The site on this protein-tyrosine-phosphatase from an Actinomycetes bacterium mixes exposed aromatic rings with acidic and basic side chains, mostly on loops. A binder has to cover the rings while accommodating the charges and backbone groups around them.

Target sequence: MKVAVICTGNICRSPMGEILLREAIADIPDMAQRVEVTSAGTANWHIDKPMDPRAAAALQRAGLPTDATLGAFASAELLREFGLVLVMTREHRTDVLARHPEADVLLVRELLGHGSMDVADPYFGRDEDFDTCLAMLREVTPLVVREIRRRLADPAV

Starting minibinder, 86 residues: MSREQENFQRLIDEISEFIEEGKISSEKELDEVLDKMQKQYEAYNGASEETDKRFEKIKEFFKEKIKNGEKKVPKEEREELLKKLF

Co-folded model of the target and the binder:
């Protein structure tokens, strides 16, 4: 199953989400063999670019790797390759579904059932705002893993 | 340099790169990208007249570059633009 984490620029939020999810899955051997994690952006701004250095620094402070995939554009063609799409905001969900109406899309913080449903873009914030973003994504990562495991056990397609 | 100055320097450098790479080739495309970036900035830092003026100065600067067919903006000119914002 190919799982994509999506934000707008694919240099801040989605690379951090990609690393968190990949690391969580790596500790689960049956999932690590069956799930491929990547990320992409709804804009074509940063194709083939690495994550923002501030996002990498936040991952390092948390003891996490910084080797997320290089930037990619979430075209309709690319979106059709994904078995599950994880988005940061309701606007991202709208954009993904407009490009691929049959996409399986999860708004990641919606899984909590409380608090903010959107993960704000830390690009224009401070270093601590990148830590806050990482914490918001870390909070939902176990719930995302559970949703992936459920889909692997009962494939609807 | 302040965090706000660093943010605007990064934005200016990215717009320059988009123009150089052909991702922005018209005033309309420039407006669309900068309007989206301003919404992202304001979602985090709030809206203000000062922010509006800064984004308008960036638009004016790059519209002139696009009008003149200037695809590459020297680092010195990008730094001078930053100074005018603050």

All structures and outcomes here come from computational prediction, and none has been measured. Each design is compared with its parent, the best sequence up to that point.

Design 1, L11F/E21Q, appears neutral for predicted binding. On the binder's first helix, Phe11 keeps the contact of Leu11 with target Phe124 and also reaches Tyr123. Uncharged Gln21 gives up a salt bridge to target Lys49, and binder Glu14 loses its hydrogen bond to His46. Gains and losses may cancel, and the parent is retained.

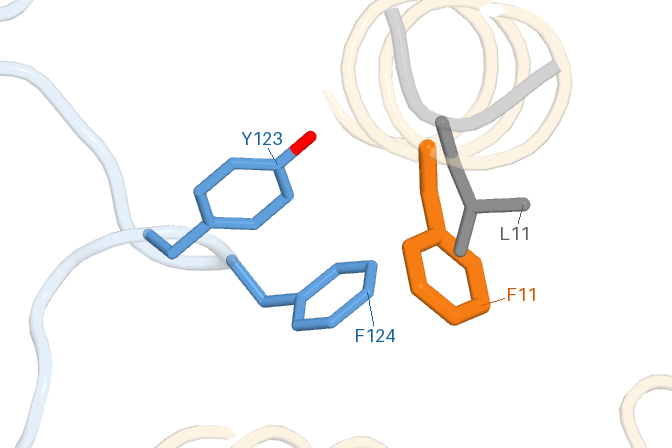
L11F beside target Tyr123 and Phe124, with the old side chain gray, the new one orange and target residues blue. Only one of the repeated predictions is pictured each time, with dashes for its possible hydrogen bonds; the text goes by what most predictions agree on, which may be fewer bonds.

With R10M/Q40N/N45H, design 2 is expected to bind about as tightly as the parent. Met10 removes a positive charge near target Arg54 and adds contact with Tyr123. On the second helix, Asn40 stays against target Phe124 and adds a hydrogen bond to Asp121, while His45 preserves the bond from binder Asn45 to the Phe124 backbone. These plausible changes bring no net gain and are not kept.

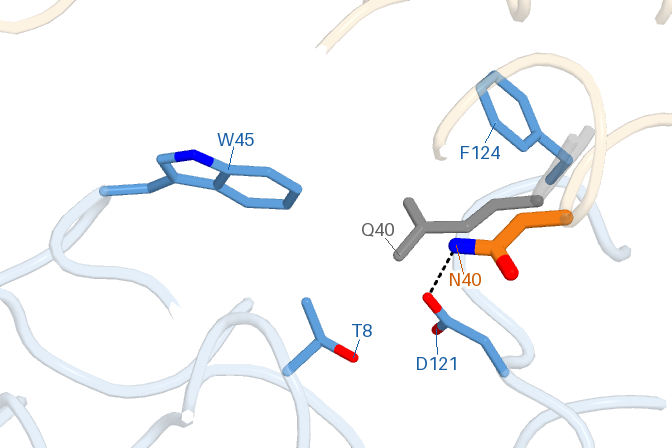
Q40N with target Trp45, Asp121 and Phe124.

Predicted binding strength for design 3, R10F/E14I/E21M, is lower than the parent's. Three charged residues on the first helix become hydrophobic, and the complex cannot be modelled reliably. Ile14 cannot reproduce the hydrogen bonds of Glu14 to target His46 and Tyr123, nor Met21 the salt bridge to Lys49, which may explain the decline.

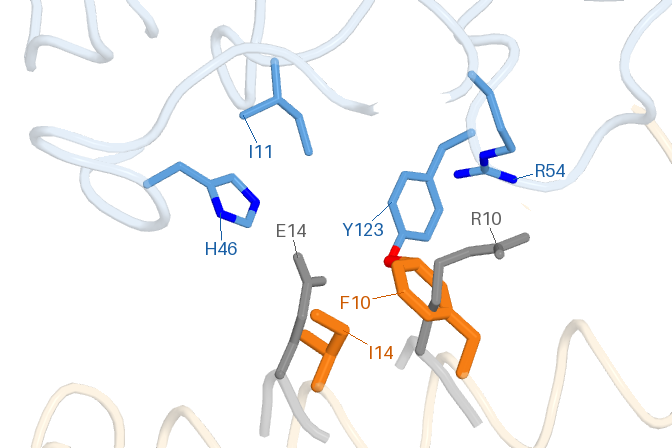
R10F/E14I with target His46, Arg54 and Tyr123.

Design 4, L11Y/Q40Y/N45A, appears to weaken predicted binding, and its placement on the target is also uncertain. In the parent, all three positions meet target Phe124. Two added tyrosines could crowd that ring, and Ala45 has no side-chain group to bond to its backbone, but these effects cannot be separated.

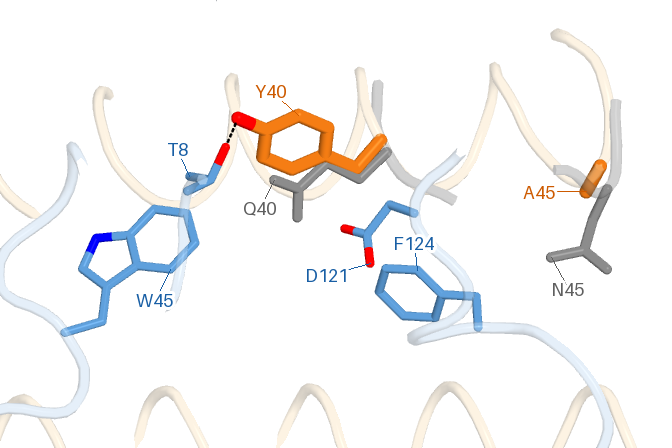
Q40Y/N45A with target Trp45, Asp121 and Phe124.

With Q40H alone, design 5 is expected to match the parent in affinity. Like Gln40, His40 lies against target Phe124, and it adds contact and a hydrogen bond with Asp121. The bond may only repay the cost of taking these polar groups out of water. The mutation is not kept.

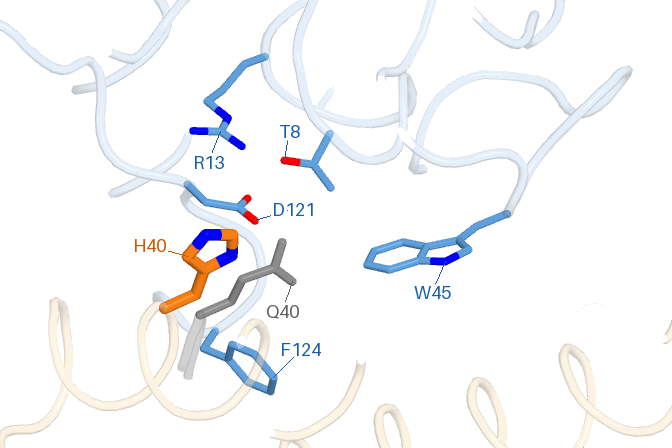
Q40H with target Trp45, Asp121 and Phe124.

Computed binding for design 6, R3Q, is level with the parent's. Near the start of the first helix, Arg3 rests against the like-charged target Arg126, and Gln3 keeps the contact without the charge. Any repulsion here seems to cost little, and the starting sequence remains the parent.

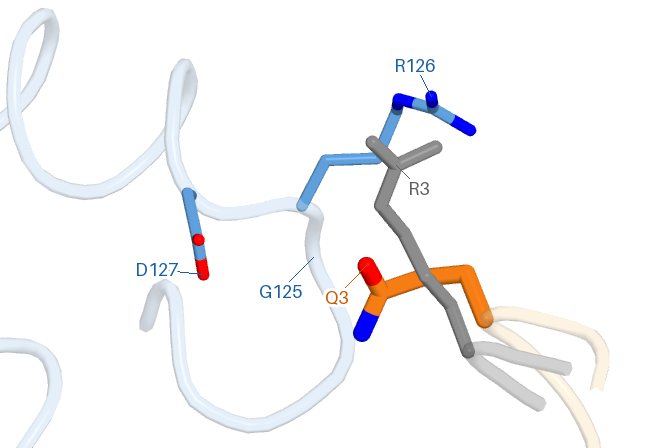
R3Q with target Gly125, Arg126 and Asp127.

Design 7, Q40A, improves predicted binding. Where Gln40 meets target Phe124, the methyl group of Ala40 touches both Phe124 and Asp121. A small side chain probably lets the second helix settle against this loop without burying a polar group, and alanine also favors helical structure. This design becomes the parent.

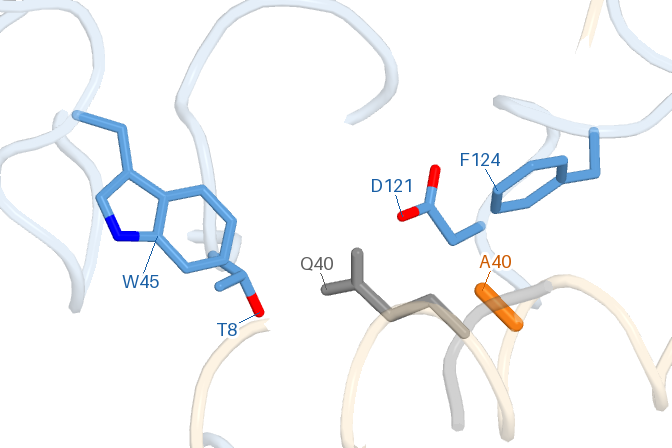
Q40A with target Trp45, Asp121 and Phe124.

With R3K/E14R, design 8 is expected to bind less tightly. Lys3 only grazes target Arg126 and Asp127. Arg14 lies across target Trp45, His46 and Tyr123 and still bonds to His46, but loses the hydrogen bond that Glu14 makes to Tyr123. That loss or the looser contact at position 3 may be responsible, and a new salt bridge from binder Lys39 to target Glu91 does not rescue the design.

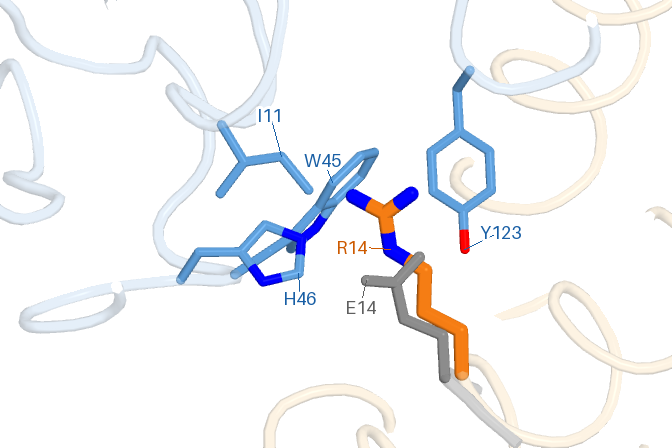
E14R with target Trp45, His46 and Tyr123.

Predicted affinity for design 9, R3H/M37H/A43G, is higher than the parent's. His3 replaces the arginine beside target Arg126 with a largely neutral ring that also touches Gly125. On the second helix, His37 keeps the contacts of Met37 with target Trp45 and Phe124 and adds Tyr123. Position 43 has no lasting contact before or after. The histidines offer the more visible explanation, although neither is isolated here, and all three mutations are carried forward.

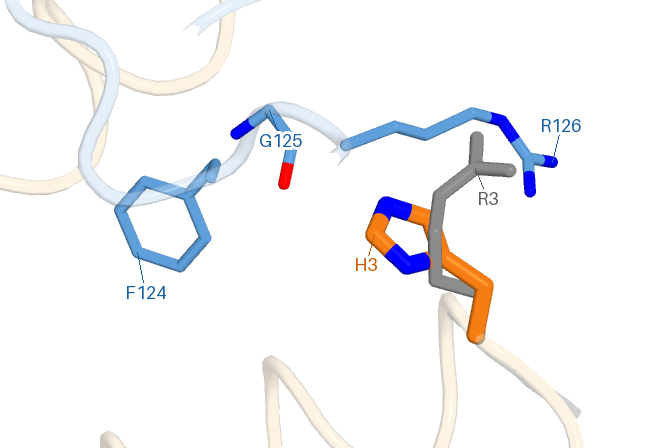
R3H with target Phe124, Gly125 and Arg126.

Design 10, E14T/H37M, appears to reduce predicted binding. The shorter Thr14 still hydrogen-bonds to target Tyr123 but no longer reaches His46. Restoring Met37 keeps target Trp45 and Phe124 covered but drops the contact with Tyr123. Either loss could account for the result.

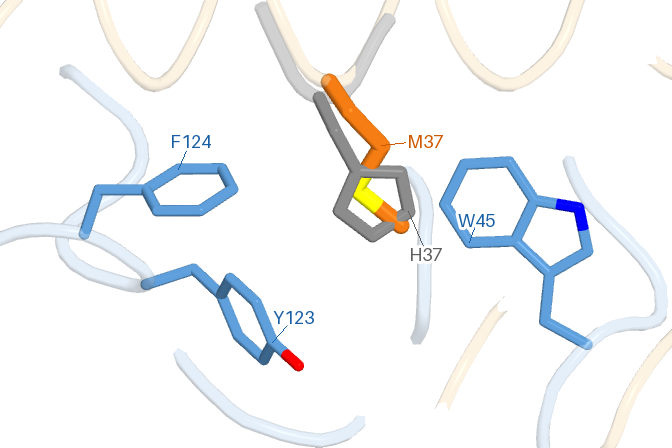
H37M with target Trp45, Tyr123 and Phe124.

With H37V, design 11 is expected to bind far less tightly. Val37 touches only target Phe124, leaving Trp45 and Tyr123. Binder Glu14 also loses its hold on target His46, and binder Ala40 separates from Phe124. Short, branched valine seems unable to span the aromatic residues of the two loops, with consequences for the neighboring contacts.

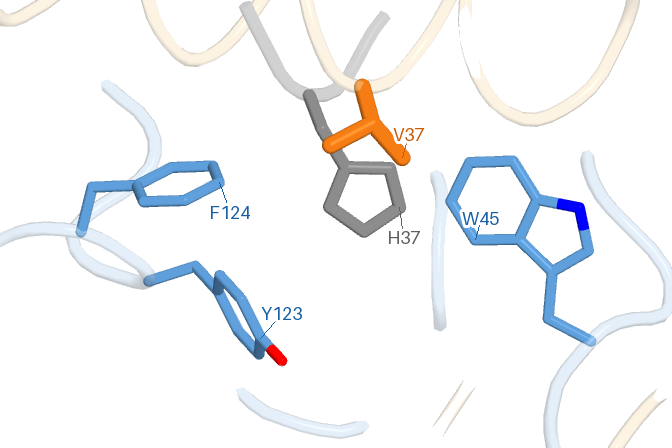
H37V with target Trp45, Tyr123 and Phe124.

Computed binding strength for design 12, F55L, is below the parent's. Phe55, on the third helix, only brushes target Phe124, and Leu55 makes no persistent contact. Elsewhere, binder Ala40 loses Phe124 while binder Phe8 gains it. So marginal a direct contact hardly explains the decline, and the larger ring may instead support the arrangement of the binder's helices.

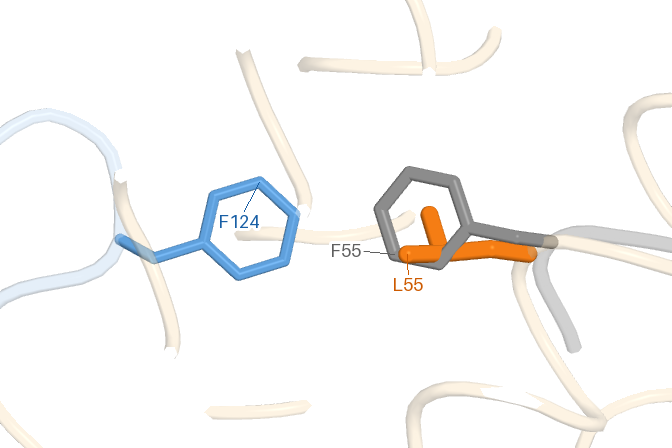
F55L near target Phe124.

Design 13, N7V/E14T/H37F, appears to hurt predicted binding. Val7 remains against target Phe124 but cannot make the hydrogen bond of Asn7 to its backbone. Thr14 bonds to neither His46 nor Tyr123, and binder Arg10 leaves target Arg54. Phe37 covers target Trp45 and Phe124 but, unlike His37, misses Tyr123. The lost hydrogen bonds are a plausible cause, so phenylalanine cannot be judged on its own. Design 9 remains the parent.

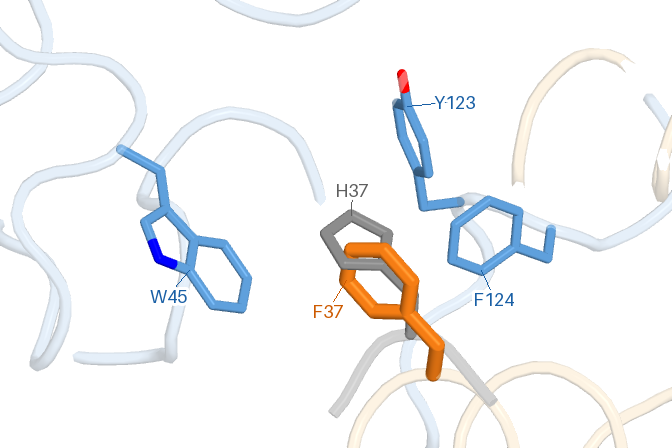
H37F with target Trp45, Tyr123 and Phe124.

With V33T/Y44M, design 14 is expected to bind much more tightly. Both mutations lie on the second helix. Thr33, similar in shape to valine, stays against target Trp45. Met44 keeps the contacts of Tyr44 with target Pro122 and Asp129, releases Ala120 and Asp121, and gains Gly125. Binder Asn45 also recovers its hydrogen bond to the Phe124 backbone. Flexible methionine may follow this loop better than a rigid ring, though a contribution from Thr33 cannot be excluded. Both mutations enter the parent.

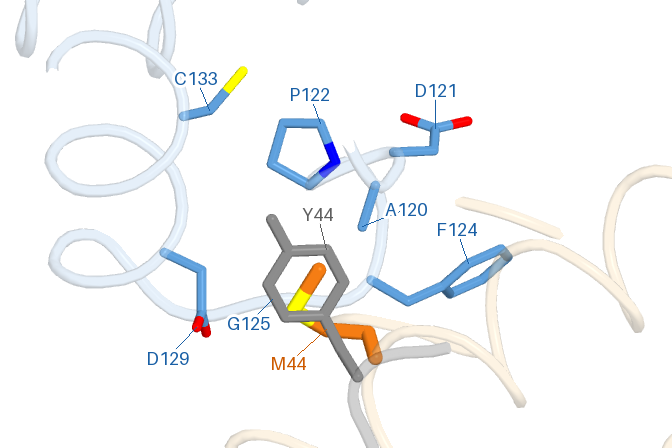
Y44M with target Asp121, Pro122, Gly125 and Asp129.

Predicted binding for design 15, H3R/E21D/A40N, is far weaker than the parent's. Arg3 returns a positive charge beside target Arg126 and loses Gly125. Asp21 keeps the charge of glutamate but, being shorter, no longer pairs with target Lys49. Asn40 hydrogen-bonds to target Asp121 while losing Phe124. Asparagine here and loss of the salt bridge each occur in earlier neutral designs, so the large drop may reflect the combination or the changed parent.

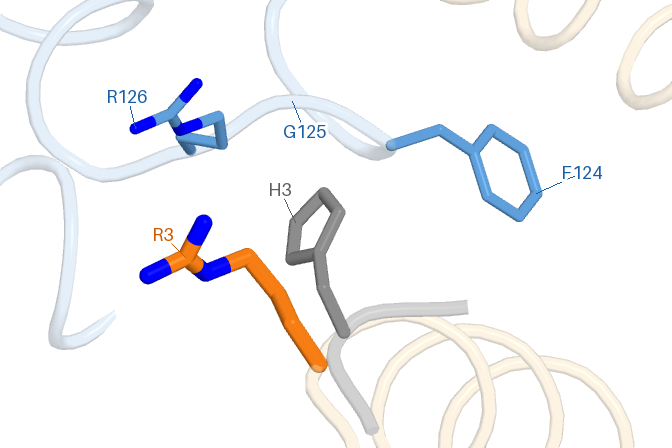
H3R with target Phe124, Gly125 and Arg126.

The best design overall is design 14, which carries R3H/V33T/M37H/Q40A/A43G/Y44M. Its interface is modelled with confidence, and it is predicted to bind far better than the starting sequence.

Final sequence: MSHEQENFQRLIDEISEFIEEGKISSEKELDETLDKHQKAYEGMNGASEETDKRFEKIKEFFKEKIKNGEKKVPKEEREELLKKLF

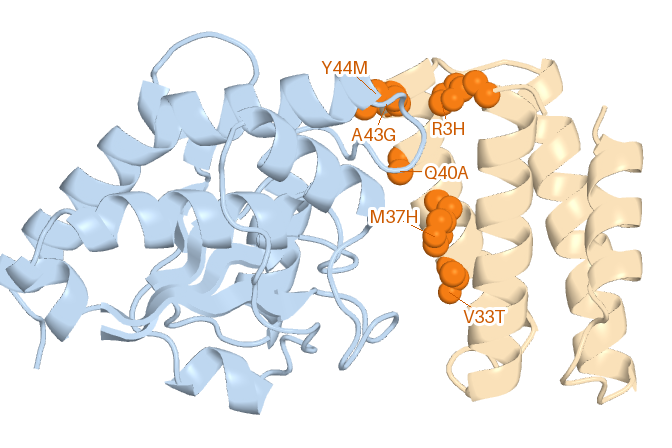
The final complex, with the target pale blue, the binder pale orange and side chains that differ from the start as orange spheres.

The predictions favor a binder that encloses target Phe124 and Trp45 with closely fitted side chains. Binder Leu11, Ala40 and Tyr41 surround Phe124, while Phe18, Thr33 and Lys36 cover Trp45. Position 37 needs the reach to touch both rings, and histidine is present in the best designs. Position 40 does best when small, and Met44, paired with Thr33, is preferred along the loop from target Pro122 to Asp129. His3 is accommodated beside target Arg126, although removing the charge there is not enough by itself.

The favored polar contacts are those of binder Asn7 and Asn45 with the Phe124 backbone, Glu14 with target His46 and Tyr123, and Glu17 and Glu21 with target Lys49. Every design that replaces Glu14 is predicted to bind less well, though always alongside other mutations. The predictions argue against valine at position 37, leucine in place of Phe55, and exchanging several polar contacts for hydrophobic ones at once, and they show no benefit from adding a hydrogen bond between position 40 and target Asp121.